# Shaping a nanobody against a methyltransferase

The target is a methyltransferase, possibly a single domain of it: MEEHNFKKGDFVQFSYRHDHATKLVGSIINILTNTIVVDISNSEDLSHIEPRQVVRINNCKKVTMA

The starting nanobody binder, numbered sequentially along its chain: QVQLQESGGGLVQPGGSLRLSCAASGFTFGNLRDSWVRQAPGEGREWVSSISVLTGRTYYADSVKGRFTIARDNVKNTLYLLMDSLKSDDTAVYYCAKEFRVSRSSPAFIYWGQGTQVTVSS

Structure prediction before any mutation:
């Protein structure tokens, strides 16, 4: 199912494109047709990982913060 | 899906030592910290210590600094808390959790474990 309920400010998890064993978490800053732009820069020590990640919507899962 | 399971709690006398473990199953999160959070009877949750999965940098609450050591075995995907010089004030249920930094000063915790009881009494 390709429908989504994502909105700006939601937190999502997704696989890092250069190492699929690694997941990243970030907040949605823009929603495009089939992709989202996710900001991971609030996380510490990411000097070698681009702070904005473009990810396909089907590869993301919402994260509920507790 | 990520599951966390704490172990290693128990009853110890003041001045004693314990090692807690938190076994994680599932994926490694590259931009999260692994954290220990404790909750004493009738109290709110208190952050204890964190370690950056990516860099290995460690962080400690002032109340435990110098007495507790956080460590991570990346091969076993297991988080540890080495507790020395235990005091009665350390009595609590200890949880492991994944920590996301909402801002540089504001953590959020996700994927909580079930907790392990630590009791320090004479």
């Amino acid at each position: 199912m390709e429908e989504h309920n994502f909105k700006k400010g939601d937190f999502v998890q997704f696989s890092y494109r250069h190492d699929h064993a690694t997941k990243l978490v970030g907040s949605i800053i823009n929603i495009l047709t089939n992709t989202i732009v996710v900001d991971i820069s609030n996380s510490e020590d990411l000097s070698h990982i681009e702070p904005r990640q473009v990810v396909r919507i089907n590869n993301c899962k919402k994260v509920t913060m507790a | 899906q990520v599951q966390l399971q704490e172990s290693g709690g128990g009853l110890v006398q003041p001045g004693g030592s314990l090692r807690l473990s938190c076994a994680a199953s599932g994926f490694t999160f590259g931009n999260l910290r692994d954290s220990w959070v404790r909750q004493a009877p009738g109290e709110g949750r208190e952050w204890v210590s964190s370690i950056s999965v990516l860099t290995g940098r460690t962080y400690y609450a002032d109340s435990v600094k110098g007495r507790f050591t956080i460590a991570r075995d990346n091969v076993k995907n297991t988080l540890y808390l080495l507790m020395d010089s235990l005091k009665s004030d350390d009595t609590a249920v200890y949880y492991c959790a994944k920590e996301f930094r909402v801002s540089r000063s504001s953590p959020a915790f996700i994927y909580w474990g079930q907790g392990t009881q630590v009791t320090v009494s004479s």

Every structure and outcome here is a computed view of the interface, not a laboratory measurement.

## Variant 1

Q: What do the binder replacements T28W, L32I and F100G do? T28 shares a backbone hydrogen bond with target K23, L32 touches target V25, and F100 covers target F11, V25, G26 and M65.

A: They bring a predicted loss, with no reliable binding pose. Glycine may leave the target's hydrophobic patch uncovered.

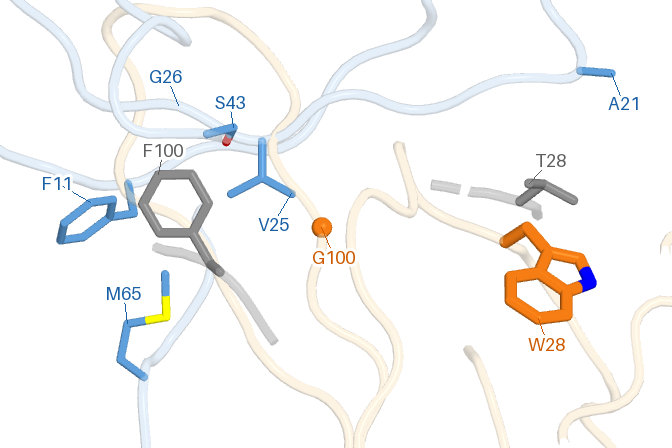
F100G and T28W overlaid on the earlier pose near target F11, A21 and V25, with old side chains gray, new ones orange and target residues blue. In every panel, a dashed line is a polar contact in that particular model; a bond that most other predictions lack is treated as absent in the text.

## Variant 2

Q: How do F29Y, N31M and L32I fare in the starting design's CDR1? F29 lies against target Q13, K23 and V25. N31 touches target L24 and hydrogen-bonds to S43 and the V25 backbone, while L32 touches V25.

A: A predicted loss follows, and the pose is uncertain. Methionine cannot reproduce asparagine's side-chain hydrogen bonding, which may contribute.

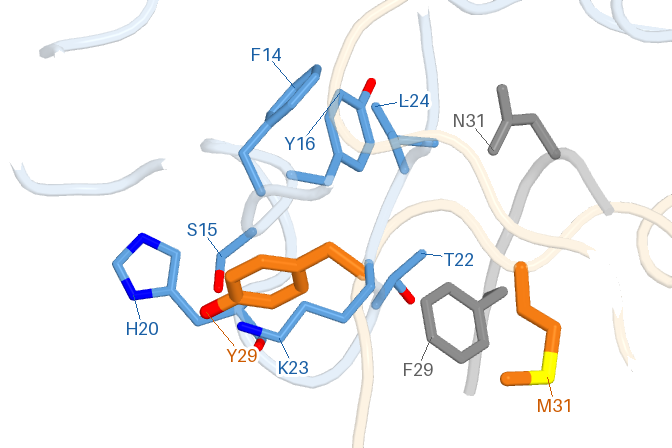
N31M and F29Y overlaid on the earlier pose near target K23 and L24.

## Variant 3

Q: What about N31D, L32F and F100Y, where all three original residues contact target V25?

A: This is a predicted loss, without dependable contacts. Aspartate lacks asparagine's hydrogen-bond donor, so it may suit the target backbone poorly.

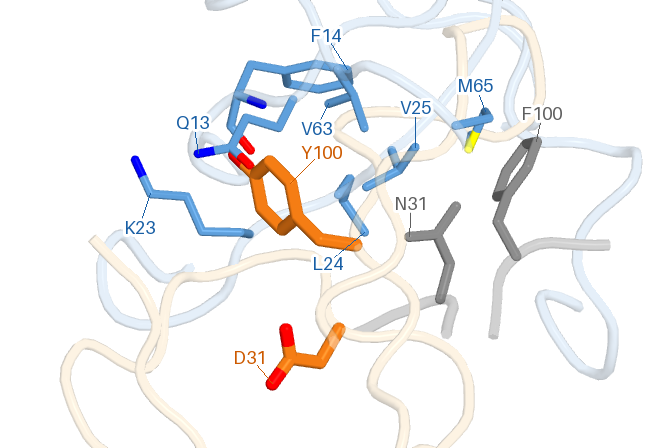
N31D and F100Y overlaid on the earlier pose near target L24, V25 and M65.

## Variant 4

Q: Binder F27 rests on target K23, N31 bonds to target V25, and F109 pairs backbones with target A66. What follows from F27V, N31M and F109L?

A: The variant takes a predicted loss and cannot be placed confidently. Removing the N31 amide is again a suspect.

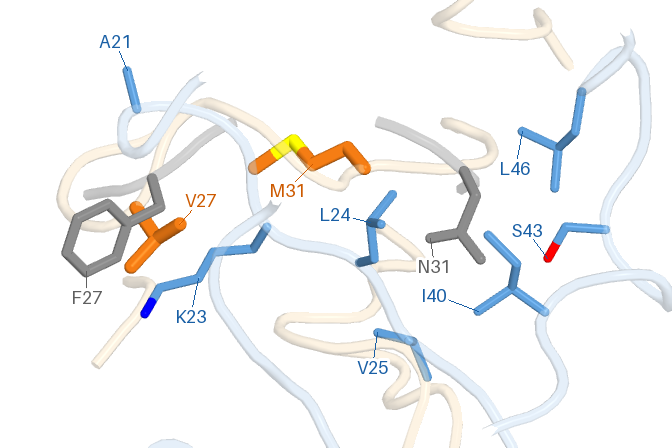
N31M and F27V overlaid on the earlier pose near target K23 and V25.

## Variant 5

Q: What happens with S52N, T55S and S103H? S52 hydrogen-bonds to target E44, T55 grazes target D45, and S103 has no lasting contact.

A: The prediction is essentially unchanged, so the starting design stays. N52 keeps the bond to target E44 and rests against it, while S55 and H103 make no stable contact. Either small polar residue seems adequate at 52.

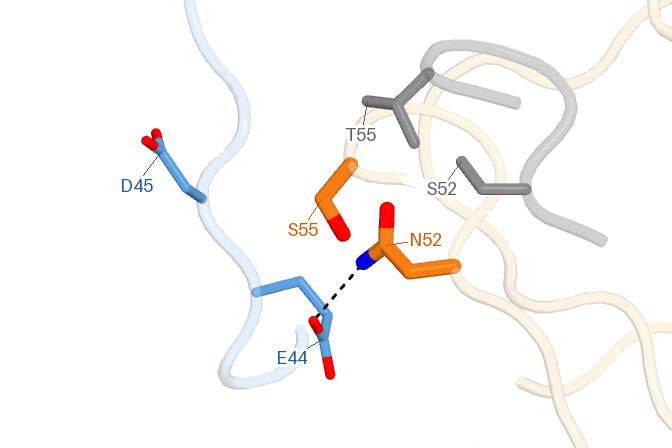
S52N and T55S beside target E44 and D45.

## Variant 6

Q: How do L32A, S105T and I110V compare? L32 touches target V25, S105 has no regular partner, and I110 meets target V63 and M65.

A: They come out about level and are not kept. V110 retains both partners, while A32 and T105 lack steady ones. Binder R33 gains a salt bridge and S52 a hydrogen bond to target D45, perhaps offsetting F100's lost contact with target F11 and G26.

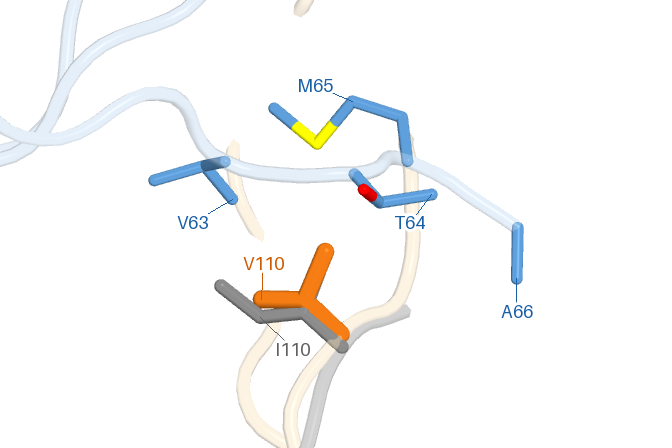
I110V beside target V63 and M65.

## Variant 7

Q: What comes of F27R, N31Y and T55A? F27 touches target K23, N31 bonds to target V25 and S43, and T55 brushes target D45.

A: A predicted loss results, with no settled pose. Tyrosine may be too bulky for N31's place against the target backbone.

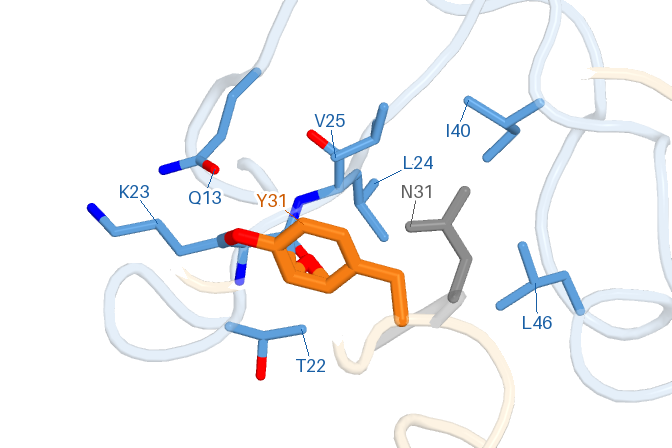
N31Y near target L24, V25 and I40.

## Variant 8

Q: And F27Y, G30S and N31W? F27 touches target K23, G30 pairs with its backbone, and N31 sits against target L24.

A: The trio gives a predicted loss and an unresolved interface. Tryptophan at 31 could both crowd the site and remove a hydrogen bond.

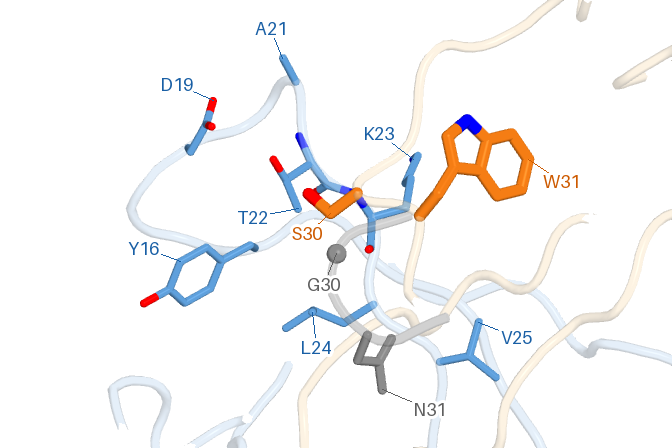
N31W and G30S overlaid on the earlier pose near target K23, L24 and V25.

## Variant 9

Q: Binder F27 contacts target K23, R33 forms a salt bridge with target E44, and A108 touches target M65. What do F27Y, R33Y and A108M change?

A: They deliver a predicted gain, and all three enter the best design so far. Y27 keeps target K23, Y33 only skims target N42 and S43, and M108 reaches target F11 as well as M65. Binder F100 trades target G26 for a backbone bond to N42, and I110 adds target V25. Broader hydrophobic coverage may outweigh the lost salt bridge, though no replacement is isolated.

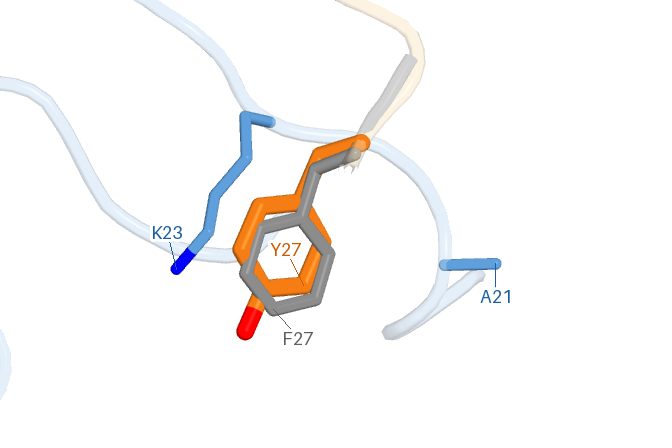
F27Y beside target A21 and K23.

## Variant 10

Q: How does this new design respond to T28D, M108V and Y111S? T28 pairs with the target K23 backbone, M108 covers target F11 and M65, and Y111 hydrogen-bonds to target Q13.

A: It shows a predicted loss, with no trustworthy pose. Serine is probably too short to reach target Q13.

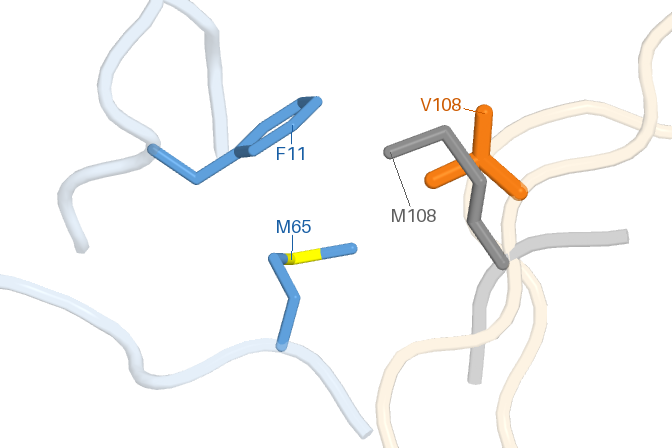
M108V near target F11 and M65.

## Variant 11

Q: What about Y33F, L54V and I110Q? Y33 skims target N42 and S43, L54 meets target L46 and S47, and I110 touches target V25, V63 and M65.

A: The predicted loss is large, and the placement unclear. Polar glutamine plausibly suits the greasy surface around 110 poorly.

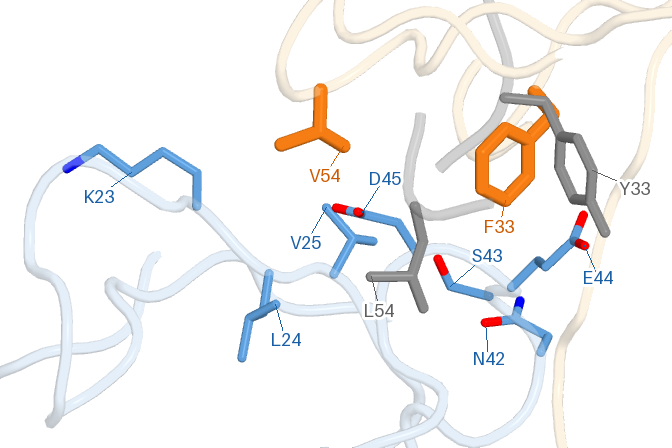
Y33F and L54V near target N42, S43 and E44.

## Variant 12

Q: Where do F29L, F100R and Y111F lead? F29 and Y111 both contact target Q13, while F100 lies against target F11, V25, I40 and N42.

A: They lead to a large predicted loss, without a clear pose. Burying a charge at 100 and deleting the hydroxyl at 111 could both be costly.

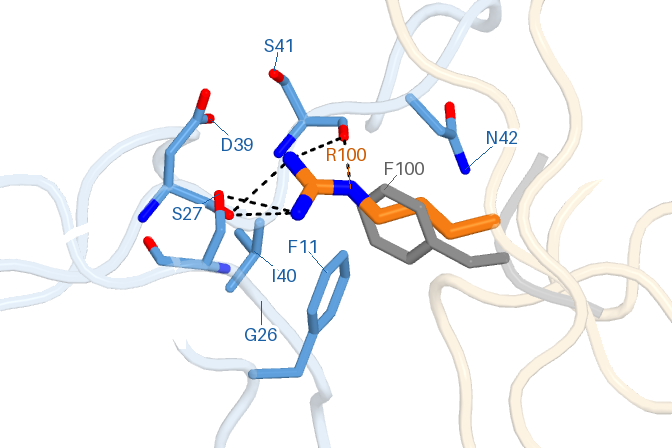
F100R near target F11, I40 and N42.

## Variant 13

Q: Binder Y27 touches target K23, Y33 grazes target S43, and F100's backbone bonds to target N42. What is the effect of Y27F, Y33F and F100P?

A: A large predicted loss leaves the contacts undefined. Proline removes an aromatic ring and constrains the backbone, possibly distorting CDR3.

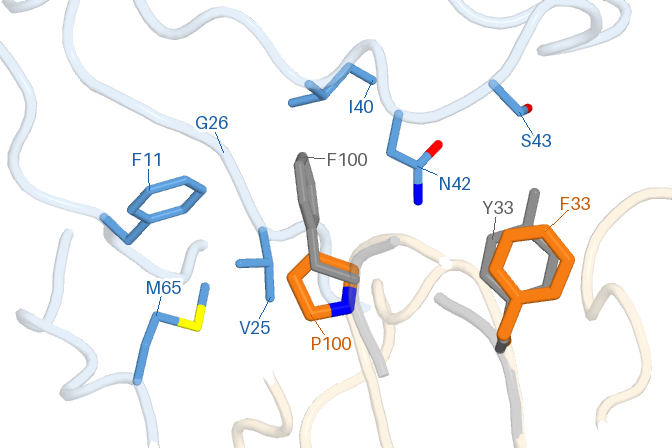
F100P and Y33F overlaid on the earlier pose near target F11, N42 and S43.

## Variant 14

Q: What do G30I, F100Y and M108V bring? G30 offers only a backbone bond to target K23, while F100 and M108 flank target F11.

A: There is no clear predicted change, and none is kept. I30 retains its bond and adds target Y16, T22 and L24. Y100 bonds to the target D39 backbone, but V108 loses target M65 and binder F109 loses target A66. These shifts may cancel out.

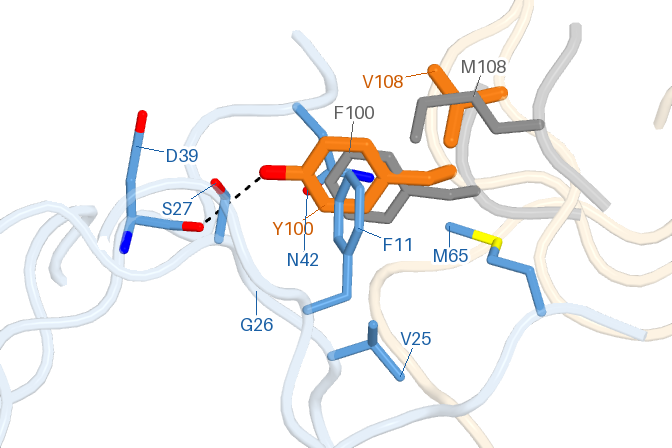
F100Y and M108V beside target F11, D39 and M65.

## Variant 15

Q: How do F100L, F109L and I110F perform? F100 touches target F11, F109 bonds to target A66, and I110 meets target V25, V63 and M65.

A: They produce a predicted loss and an uncertain pose. Leucine may be a poor substitute for a ring beside target F11.

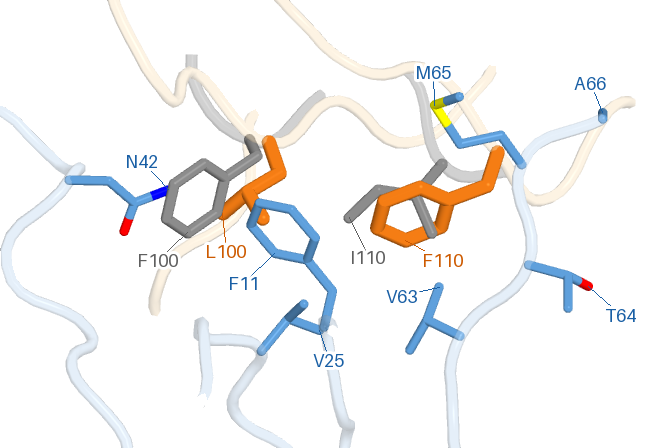
F100L and I110F near target F11, V63 and M65.

## Variant 16

Q: What of F29Y, L54N and R101P? F29 touches target Q13, K23 and V25, L54 rests on target L46 and S47, and R101 lacks a steady partner.

A: The outcome is a predicted loss, with no firm contacts to explain it. Added polarity at 29 and 54, or a stiffer CDR3, could contribute.

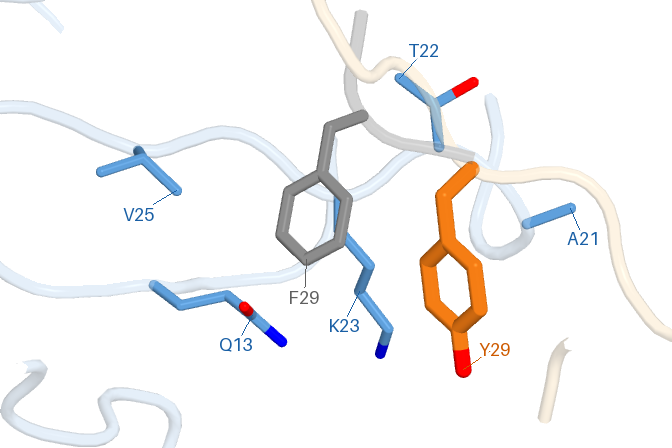
F29Y near target Q13, K23 and V25.

## Variant 17

Q: Binder N31 now bonds to target V25, I40 and N42, I110 touches target V63, and Y111 bonds to target Q13. What happens with N31D, I110L and Y111N?

A: The design suffers a large predicted loss and has no reliable placement. Aspartate may be unwelcome beside backbone carbonyls, and N111 may fall short of target Q13.

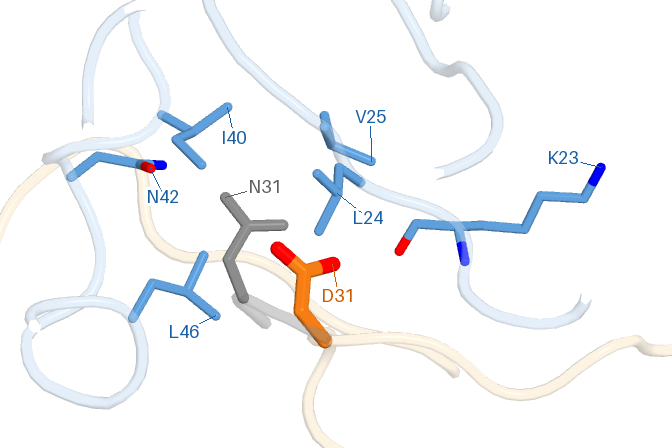
N31D near target V25, I40 and N42.

## Variant 18

Q: What follows from G30I, L54Y and I110F? G30 pairs with target K23, L54 touches target L46 and S47, and I110 meets target V25, V63 and M65.

A: A large predicted gain makes this the best design so far. I30 keeps its backbone bond and nestles among target Y16, T22, L24 and I49. Y54 meets target L46 and I49, and F110 spans target F11, V63 and M65. Binder F100 gives up target V25 and its bond to N42.

Larger side chains seem to fill both hydrophobic patches. The combination probably matters, since G30I also appears in level variant 14 and I110F in losing variant 15.

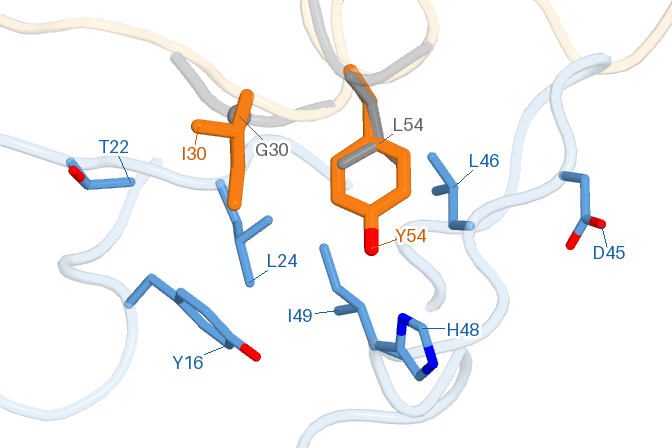
G30I and L54Y beside target Y16, L24, L46 and I49.

## Variant 19

Q: With those three kept, what do N31S, Y54F and R57S do? N31 bonds to the target V25 and I40 backbones, Y54 touches target L46 and I49, and R57 brushes target E44.

A: They cause a large predicted loss, with no convincing pose. Serine may be too short to bridge the two backbone sites, though Y54's hydroxyl could also matter.

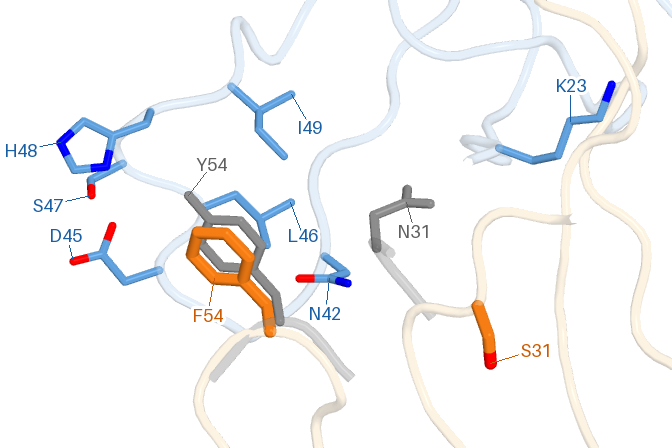
N31S and Y54F overlaid on the earlier pose near target N42, L46 and I49.

## What the target asks of a binder

The best design overall is variant 18, which carries F27Y, G30I, R33Y, L54Y, A108M and I110F. It is a large predicted gain over the start, with a moderately confident interface.

Its sequence: QVQLQESGGGLVQPGGSLRLSCAASGYTFINLYDSWVRQAPGEGREWVSSISVYTGRTYYADSVKGRFTIARDNVKNTLYLLMDSLKSDDTAVYYCAKEFRVSRSSPMFFYWGQGTQVTVSS

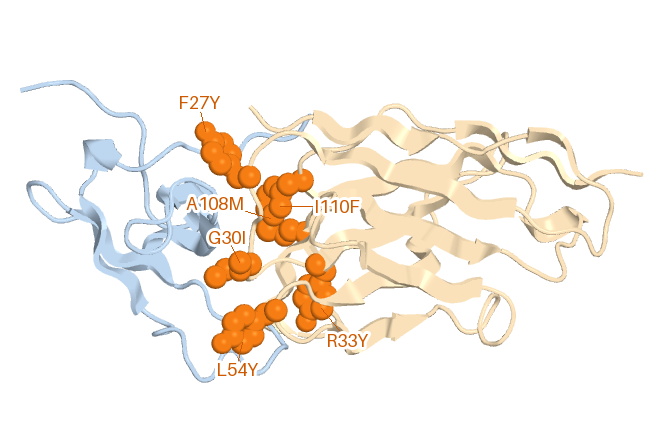
The final complex, with the target pale blue, the binder pale orange and side chains that differ from the start as orange spheres.

The predictions favor a CDR1 that hydrogen-bonds along the target backbone: binder T28 and I30 to target K23, and N31 to target V25 and I40. Every variant replacing N31 loses, although each carries other replacements too.

Around that anchor, they favor hydrophobic and aromatic bulk. Binder I30 and Y54 cover the target's L24, L46 and I49, while F100, M108 and F110 gather around target F11. Binder F29 rests on target V25, and Y111 bonds to target Q13. Target E44 accepts hydrogen bonds from binder Y33, T55 and Y59, so a salt bridge there appears optional.

With the same caution about grouped replacements, the predictions argue against replacing binder N31, F29 or Y111, removing the aromatic ring at 100, or placing a polar side chain at 110.